The target is a DUF7336 domain-containing protein from Pseudomonadota, and the sequence here may be just one domain of it. The binding site spans a helix, several strands and the N-terminal loop.

Target sequence: MFTLNTVYVLYHTRIDALGHENDKCLGVFSSLEEVEKAKEYALKQKGFKDYPDGFSAVEYEINKQEWLEGFGD

Starting design, a 74-residue minibinder: SSELISLINELRDAAEEGPVADIVAVASEAAEEAARSGDKMLRKVLIRLIMLIIAHMPPEDTGDLERILADLEN

Here is the predicted structure of the unmutated complex.
Amino acid sequence: MFTLNTVYVLYHTRIDALGHENDKCLGVFSSLEEVEKAKEYALKQKGFKDYPDGFSAVEYEINKQEWLEGFGD
Amino acid sequence: SSELISLINELRDAAEEGPVADIVAVASEAAEEAARSGDKMLRKVLIRLIMLIIAHMPPEDTGDLERILADLEN
């Protein structure tokens, strides 16, 4: 038995006309409902509305430490 | 899609409560809806959620979820 103690981070990524990657973090949200609300708002805005496929939501565990074993060189 | 969001939320609940058979059943239903809806963002959310669930399971219980995950990624 475990508890998913997570948040969603909403990102938007596009490649502009010059070939440059443009990345934005749109916020941190407690539920997918909140993510969808934020995405719907962004889709009305300049830039975002022209690149609707650029949205992603990434789930992160709160208080979960990574790199427990370190790294090598 | 609101239906895929509901299934993802149901999968989260099933993962916390068990049993593994319920987790697999809900994950399979969510994967079918992801394919039907074509929602690329929520498909990736589902993929990541299944990965998180697998990470908290005994390895002997993960086989069906790993198969669902492979299908989602292809």

Every structure and outcome here comes from prediction, with nothing measured in an experiment.

The binder meets the site with its first and third helices. The target's helix offers Leu32, Glu33, Glu36 and Lys39, its strands supply Thr6, Tyr8 and the stretch from Phe55 to Glu61, and its loop adds Met1 through Leu4. Each round makes changes to the best binder so far, called the reference, beginning with the starting design.

Problem: What happens on changing arginine 12 to asparagine in the first helix and leucine 52 to phenylalanine in the third?

Solution: The variant scores far below the reference and cannot be placed reliably. In the reference, Arg12 touches the target's Leu4, hydrogen-bonds to its Thr6 and forms a salt bridge with its Glu59, while binder Leu52 lies against target Glu59 and Glu61. Short, neutral asparagine cannot make that bridge, a plausible cost, though phenylalanine may contribute.

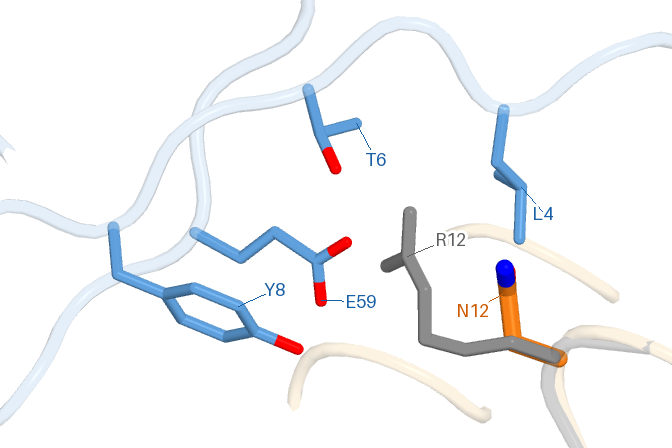
Arginine 12 to asparagine, overlaid on the reference pose, with the old side chain gray, the new one orange and target Leu4, Thr6, Tyr8 and Glu59 blue. These views use one predicted model apiece and draw its polar contacts as dashes; a bond that most other predictions lack is treated as absent in the text.

Problem: What about isoleucine 5 to leucine, glutamate 16 to serine and valine 45 to methionine?

Solution: This design is far inferior by the score, with no dependable pose. Binder Ile5 and Val45 normally meet target Leu32 from separate helices, and binder Glu16 hydrogen-bonds to the backbone of target Leu4. Either reshaping the hydrophobic patch or shortening the polar side chain could be responsible.

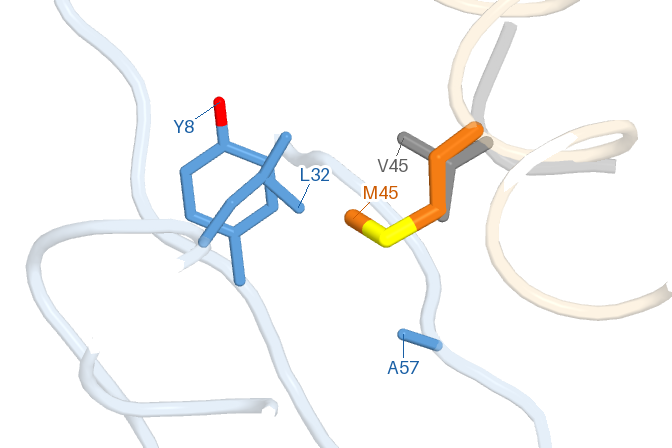
Valine 45 to methionine, with target Tyr8, Leu32 and Ala57.

Problem: How do isoleucine 5 to histidine, arginine 48 to glutamine and alanine 55 to glutamine fare?

Solution: Together they score far below the reference. His5 still meets target Leu32 and Glu36, Gln48 hydrogen-bonds to the target backbone at Ala57 and Glu59, and Gln55 grazes the surface. With so much preserved, the contacts do not explain the drop.

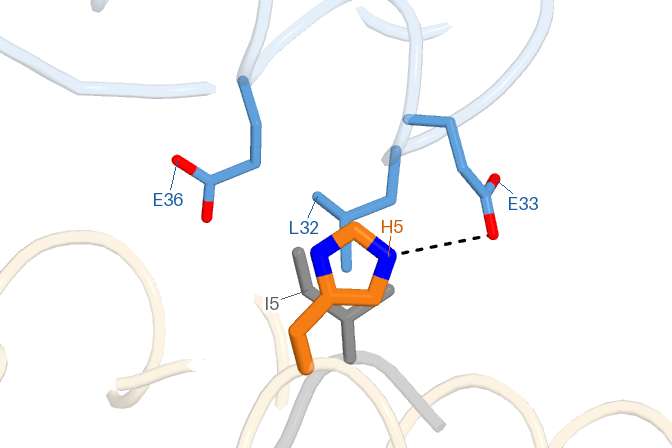
Isoleucine 5 to histidine, beside target Leu32, Glu33 and Glu36.

Problem: What follows from alanine 15 to serine, leucine 42 to lysine and valine 45 to leucine?

Solution: The result is far inferior by the score, and its placement is uncertain. Ala15 only brushes the target's loop in the reference, but Leu42 and Val45 both rest on target Leu32. A charge and extra bulk may suit that greasy spot poorly.

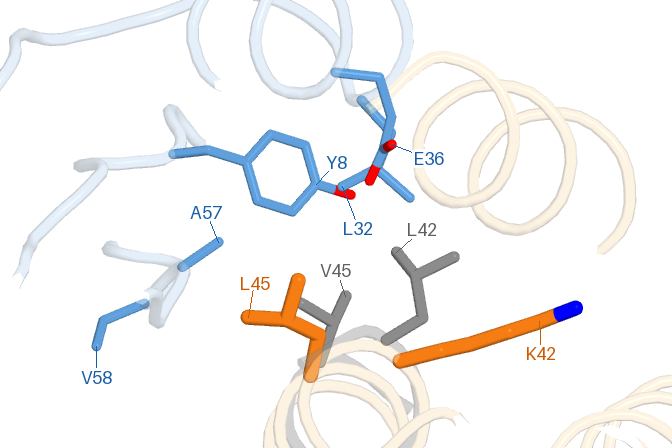
Valine 45 to leucine and leucine 42 to lysine, overlaid on the reference pose near target Tyr8, Leu32, Glu36 and Ala57.

Problem: Where do isoleucine 8 to leucine, valine 45 to tyrosine and leucine 49 to isoleucine leave the design?

Solution: It scores far below the reference. Leu8 keeps the contact with target Leu32, Ile49 stays marginal, and Tyr45 reaches target Tyr8 and hydrogen-bonds to Glu59. However, the binder shifts, and its Arg12 and Glu16 lose contacts with the target's loop. Accommodating the larger ring may cause that shift.

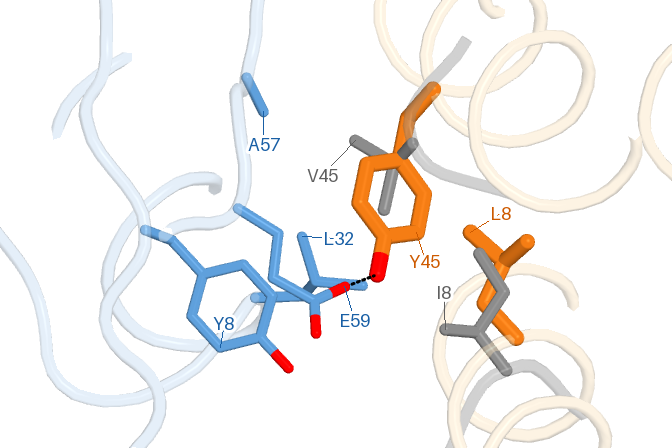
Valine 45 to tyrosine and isoleucine 8 to leucine, with target Tyr8, Leu32, Ala57 and Glu59.

Problem: What is the effect of isoleucine 5 to valine with leucine 49 to methionine?

Solution: The pair is inferior by the score. Val5 retains the old contacts with the target's helix, and Met49, like leucine, only skims the target. Elsewhere, binder Arg48 and His56 lose their hydrogen bonds to target Glu59 and Glu61, which may account for the decline.

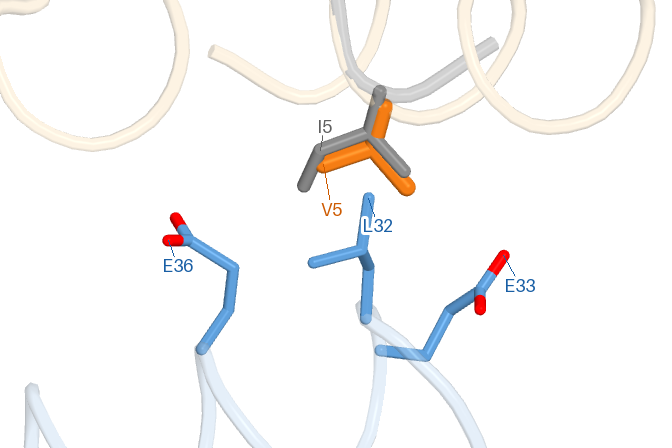
Isoleucine 5 to valine, facing target Leu32, Glu33 and Glu36.

Problem: How does the third helix take arginine 48 to leucine and histidine 56 to tyrosine?

Solution: The design scores far below the reference and has no trustworthy pose. Leucine's side chain cannot replace Arg48's hydrogen bond to the backbone of target Glu59. Tyrosine may also be too long for histidine's place beside target Phe2 and Glu61.

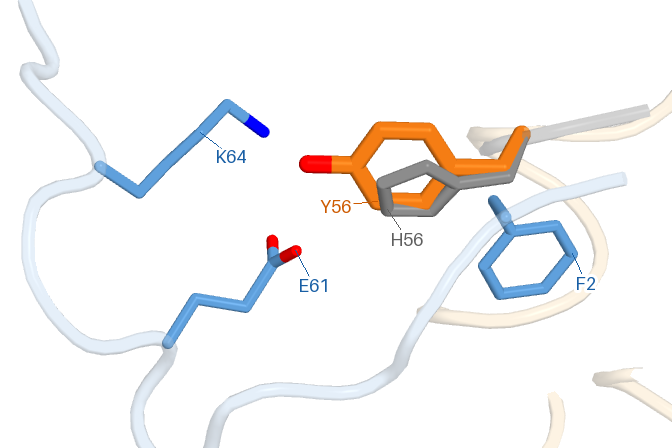
Histidine 56 to tyrosine, overlaid on the reference pose near target Phe2, Glu61 and Lys64.

Problem: What comes of glutamate 17 to aspartate and histidine 56 to asparagine?

Solution: The variant scores below the reference. Position 17 gives up only a faint touch on target Met1. Asn56 meets that methionine instead of target Phe2 and Glu61, suggesting that histidine's ring is useful for combining packing with a hydrogen bond. A salt bridge also appears between binder Lys40 and target Asp53, without rescuing the design.

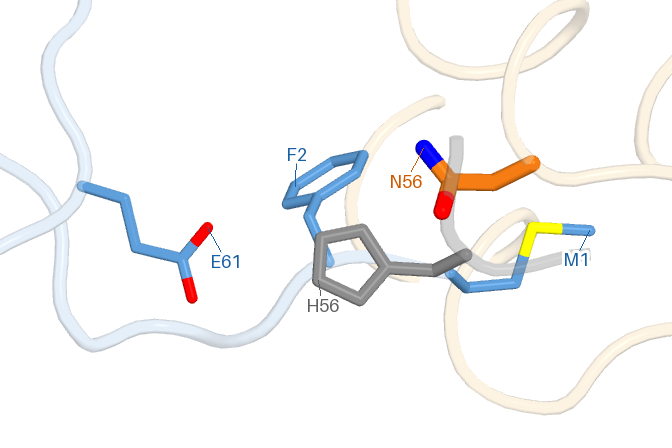
Histidine 56 to asparagine, with target Met1, Phe2 and Glu61.

Problem: What about arginine 36 to glutamate, in the second helix, with leucine 52 to arginine?

Solution: This design scores about level with the reference, which stays in place. Position 36 has no lasting target contact either way. Arg52 trades leucine's packing for a salt bridge to target Glu59 and contact with Phe2, while binder Glu16 lets go of the target's loop. Gains and losses may cancel.

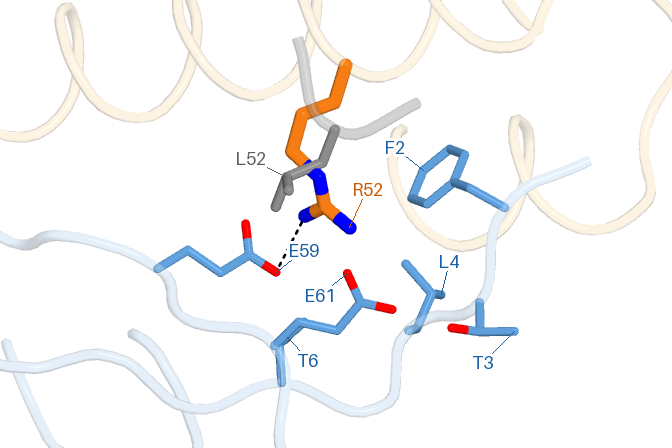
Leucine 52 to arginine, among target Phe2, Leu4, Glu59 and Glu61.

Problem: How do asparagine 9 to lysine, methionine 41 to tyrosine and arginine 48 to asparagine fare?

Solution: The variant is superior by the score and becomes the reference, carrying all three changes forward. Lys9 turns a hydrogen bond with target Glu33 into a salt bridge. Tyr41 keeps methionine's contacts with target Lys39, Phe55, Ser56 and Ala57 and adds a hydrogen bond to Glu36, a natural job for a ring tipped with a hydroxyl. Asn48 preserves the bond to the backbone of target Glu59. Binder Asp39 also no longer sits near the like charge of target Glu36, although some packing by binder Leu42 and Val45 is lost. This round cannot divide the credit among the changes.

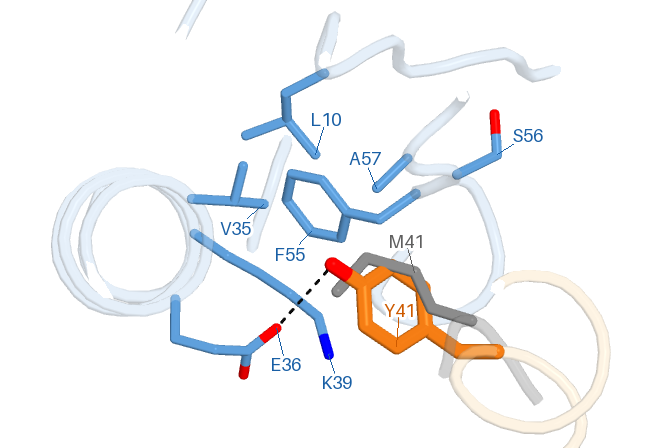
Methionine 41 to tyrosine, with target Glu36, Lys39, Phe55, Ser56 and Ala57.

Problem: What happens with arginine 12 to glutamine, alanine 15 to leucine and leucine 52 to valine?

Solution: The design scores far below the new reference, with no convincing placement. Glutamine removes the charge that pairs with target Glu59, and valine shortens another side chain touching that residue. Leucine at 15 might also crowd target Met1 and Phe2.

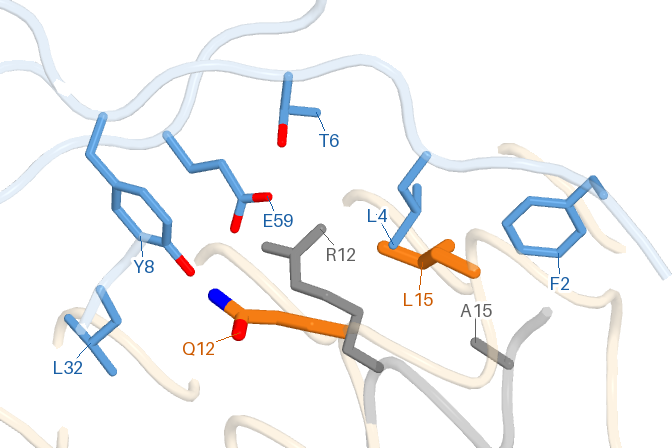
Arginine 12 to glutamine and alanine 15 to leucine, overlaid on the reference pose near target Phe2, Leu4, Tyr8 and Glu59.

Problem: What follows from lysine 9 to proline and isoleucine 53 to leucine?

Solution: The pair scores above the reference, and both changes are carried forward. Pro9 gives up the salt bridge to target Glu33, while Leu53 touches target Leu4 as well as Phe2. Binder Ala15 now nestles against Phe2 and makes backbone-to-backbone hydrogen bonds with target Met1 and Phe2, though binder Arg12 and Glu16 lose contacts with target Leu4. Proline usually strains a helix, so a better fit to the loop may outweigh that cost, but neither change is tested alone.

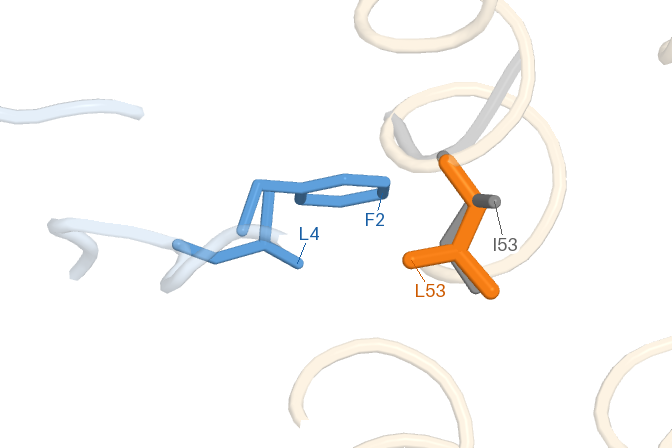
Isoleucine 53 to leucine, beside target Phe2 and Leu4.

Problem: Where do isoleucine 5 to valine, leucine 49 to asparagine and leucine 53 to alanine lead?

Solution: The variant is far inferior by the score, and its pose is unresolved. All three changes remove hydrophobic surface. Alanine in particular is probably too short to cover target Phe2 and Leu4 as Leu53 does.

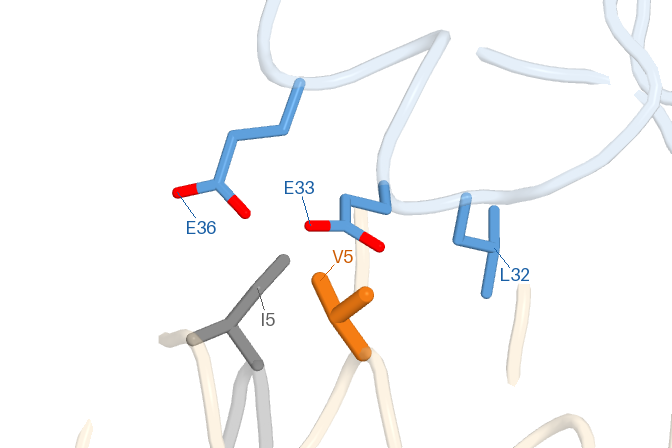
Isoleucine 5 to valine, with target Leu32, Glu33 and Glu36.

Problem: What is the effect of valine 45 to isoleucine, asparagine 48 to serine and alanine 55 to glutamine?

Solution: They score far below the reference. Position 45 moves from target Leu32 to Tyr8 and Ala57, Ser48 keeps the bond to the target backbone, and Gln55 adds a hydrogen bond to target Lys64. Losses elsewhere may matter more: binder Ala15 no longer bonds to the target's loop, nor Arg12 to target Tyr8.

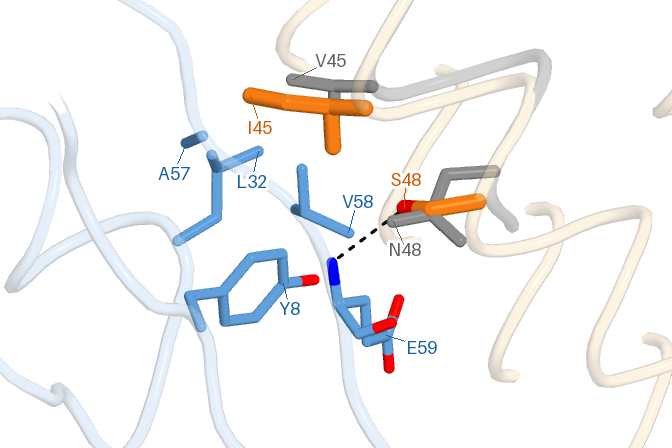
Asparagine 48 to serine and valine 45 to isoleucine, near target Tyr8, Leu32, Ala57, Val58 and Glu59.

Problem: How does the binder respond to arginine 12 to tyrosine and leucine 53 to isoleucine?

Solution: It is far inferior by the score and lacks a reliable pose. Earlier references dock with isoleucine at 53, so suspicion falls mainly on position 12. Tyrosine cannot reproduce arginine's combination of hydrogen bonds to target Thr6 and Tyr8 and a salt bridge to Glu59.

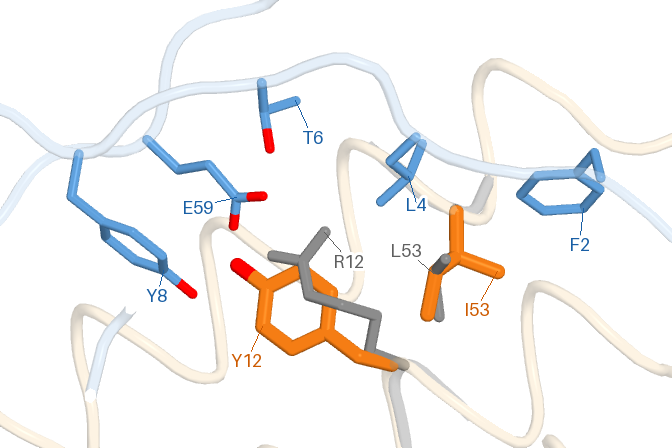
Arginine 12 to tyrosine and leucine 53 to isoleucine, overlaid on the reference pose near target Phe2, Leu4, Thr6, Tyr8 and Glu59.

Problem: What comes of tyrosine 41 to methionine and leucine 52 to arginine?

Solution: The design scores far below the reference. Met41 still packs but loses the hydrogen bond to target Glu36, whose charge again lies near binder Asp39. Arg52 pairs with target Glu59 at the expense of leucine's packing, and binder Ala15 loses its backbone bonds. Both substitutes are tolerated in earlier designs, so their cost here probably depends on the surrounding interface.

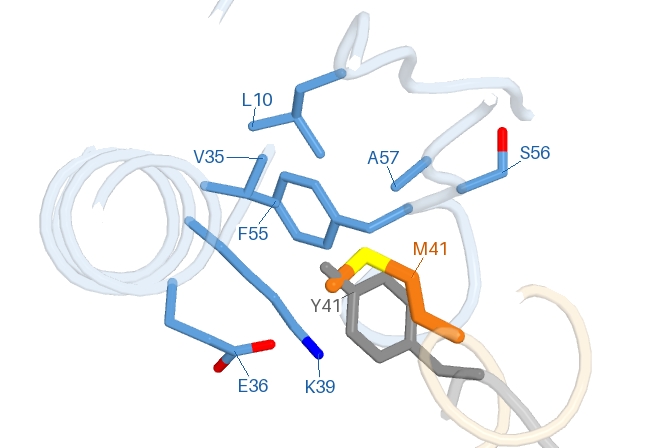
Tyrosine 41 to methionine, among target Val35, Glu36, Lys39, Phe55 and Ala57.

Problem: What about glutamate 16 to threonine with tyrosine 41 to leucine?

Solution: This pair is far inferior by the score, leaving the binder's position uncertain. Leucine lacks the hydroxyl for bonding to target Glu36. Threonine, less comfortable in a helix, may disturb the backbone bond that binder Glu16 makes with target Met1.

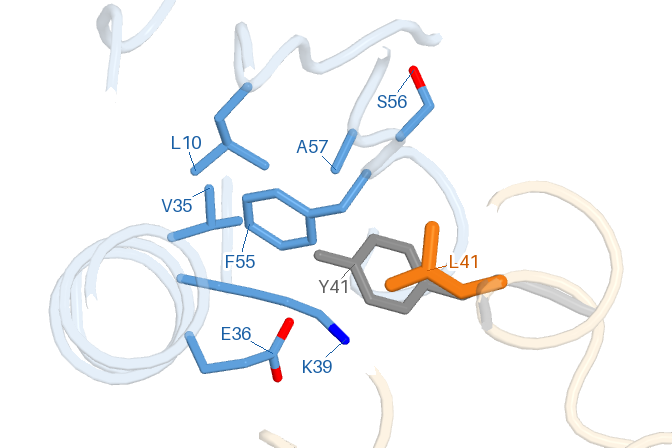
Tyrosine 41 to leucine, overlaid on the reference pose near target Glu36, Lys39, Phe55 and Ala57.

Problem: What happens with leucine 52 to glutamate and histidine 56 to asparagine?

Solution: The variant scores far below the reference, and no credible pose emerges. Glu52 would put a negative charge beside target Glu59 and Glu61, where repulsion is likely. Asn56 meanwhile removes the ring that rests against target Phe2, Leu4 and Glu61.

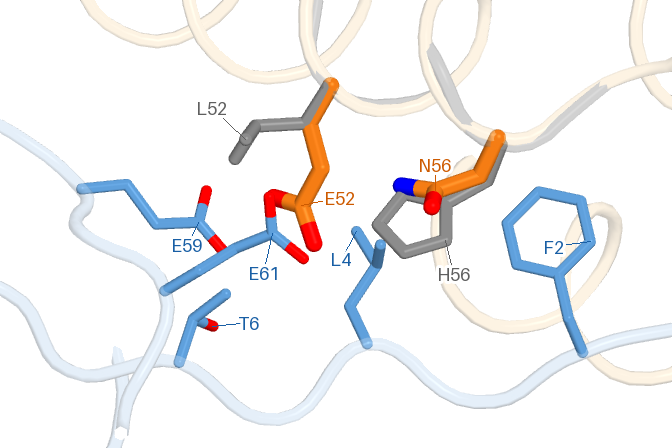
Leucine 52 to glutamate and histidine 56 to asparagine, overlaid on the reference pose near target Phe2, Leu4, Glu59 and Glu61.

The best design overall combines asparagine 9 to proline, methionine 41 to tyrosine, arginine 48 to asparagine and isoleucine 53 to leucine. It scores above the start, and its interface is predicted with confidence.

Final sequence: SSELISLIPELRDAAEEGPVADIVAVASEAAEEAARSGDKYLRKVLINLIMLLIAHMPPEDTGDLERILADLEN

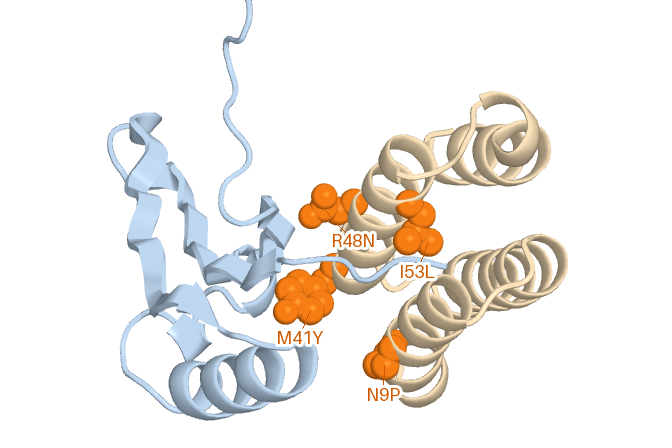
The final complex, with the target pale blue, the binder pale orange and the side chains that differ from the start as orange spheres.

So what does this target want? Along its strands, the predictions favor arginine at binder position 12, linking target Thr6, Tyr8 and Glu59, and a hydrogen-bond donor such as asparagine at 48 for the target backbone. At its helix, they favor binder Ile5, Ile8 and a compact Val45 around target Leu32, with tyrosine at 41 both packing and bonding to target Glu36. At its loop, they favor a small binder Ala15, backbone pairing from positions 15 and 16, and binder Leu52, Leu53 and His56 covering target Phe2 and Leu4, with the histidine also bonding to target Glu61.

The predictions disfavor designs that replace the binder's Arg12 or His56, enlarge its Val45, trim its Leu53, or put lysine at 42 or glutamate at 52. These lessons are inferences, since every round combines changes. Judge any new contact by what happens across the whole interface, because several variants gain a hydrogen bond or salt bridge, lose contacts with the target's loop, and score below the reference.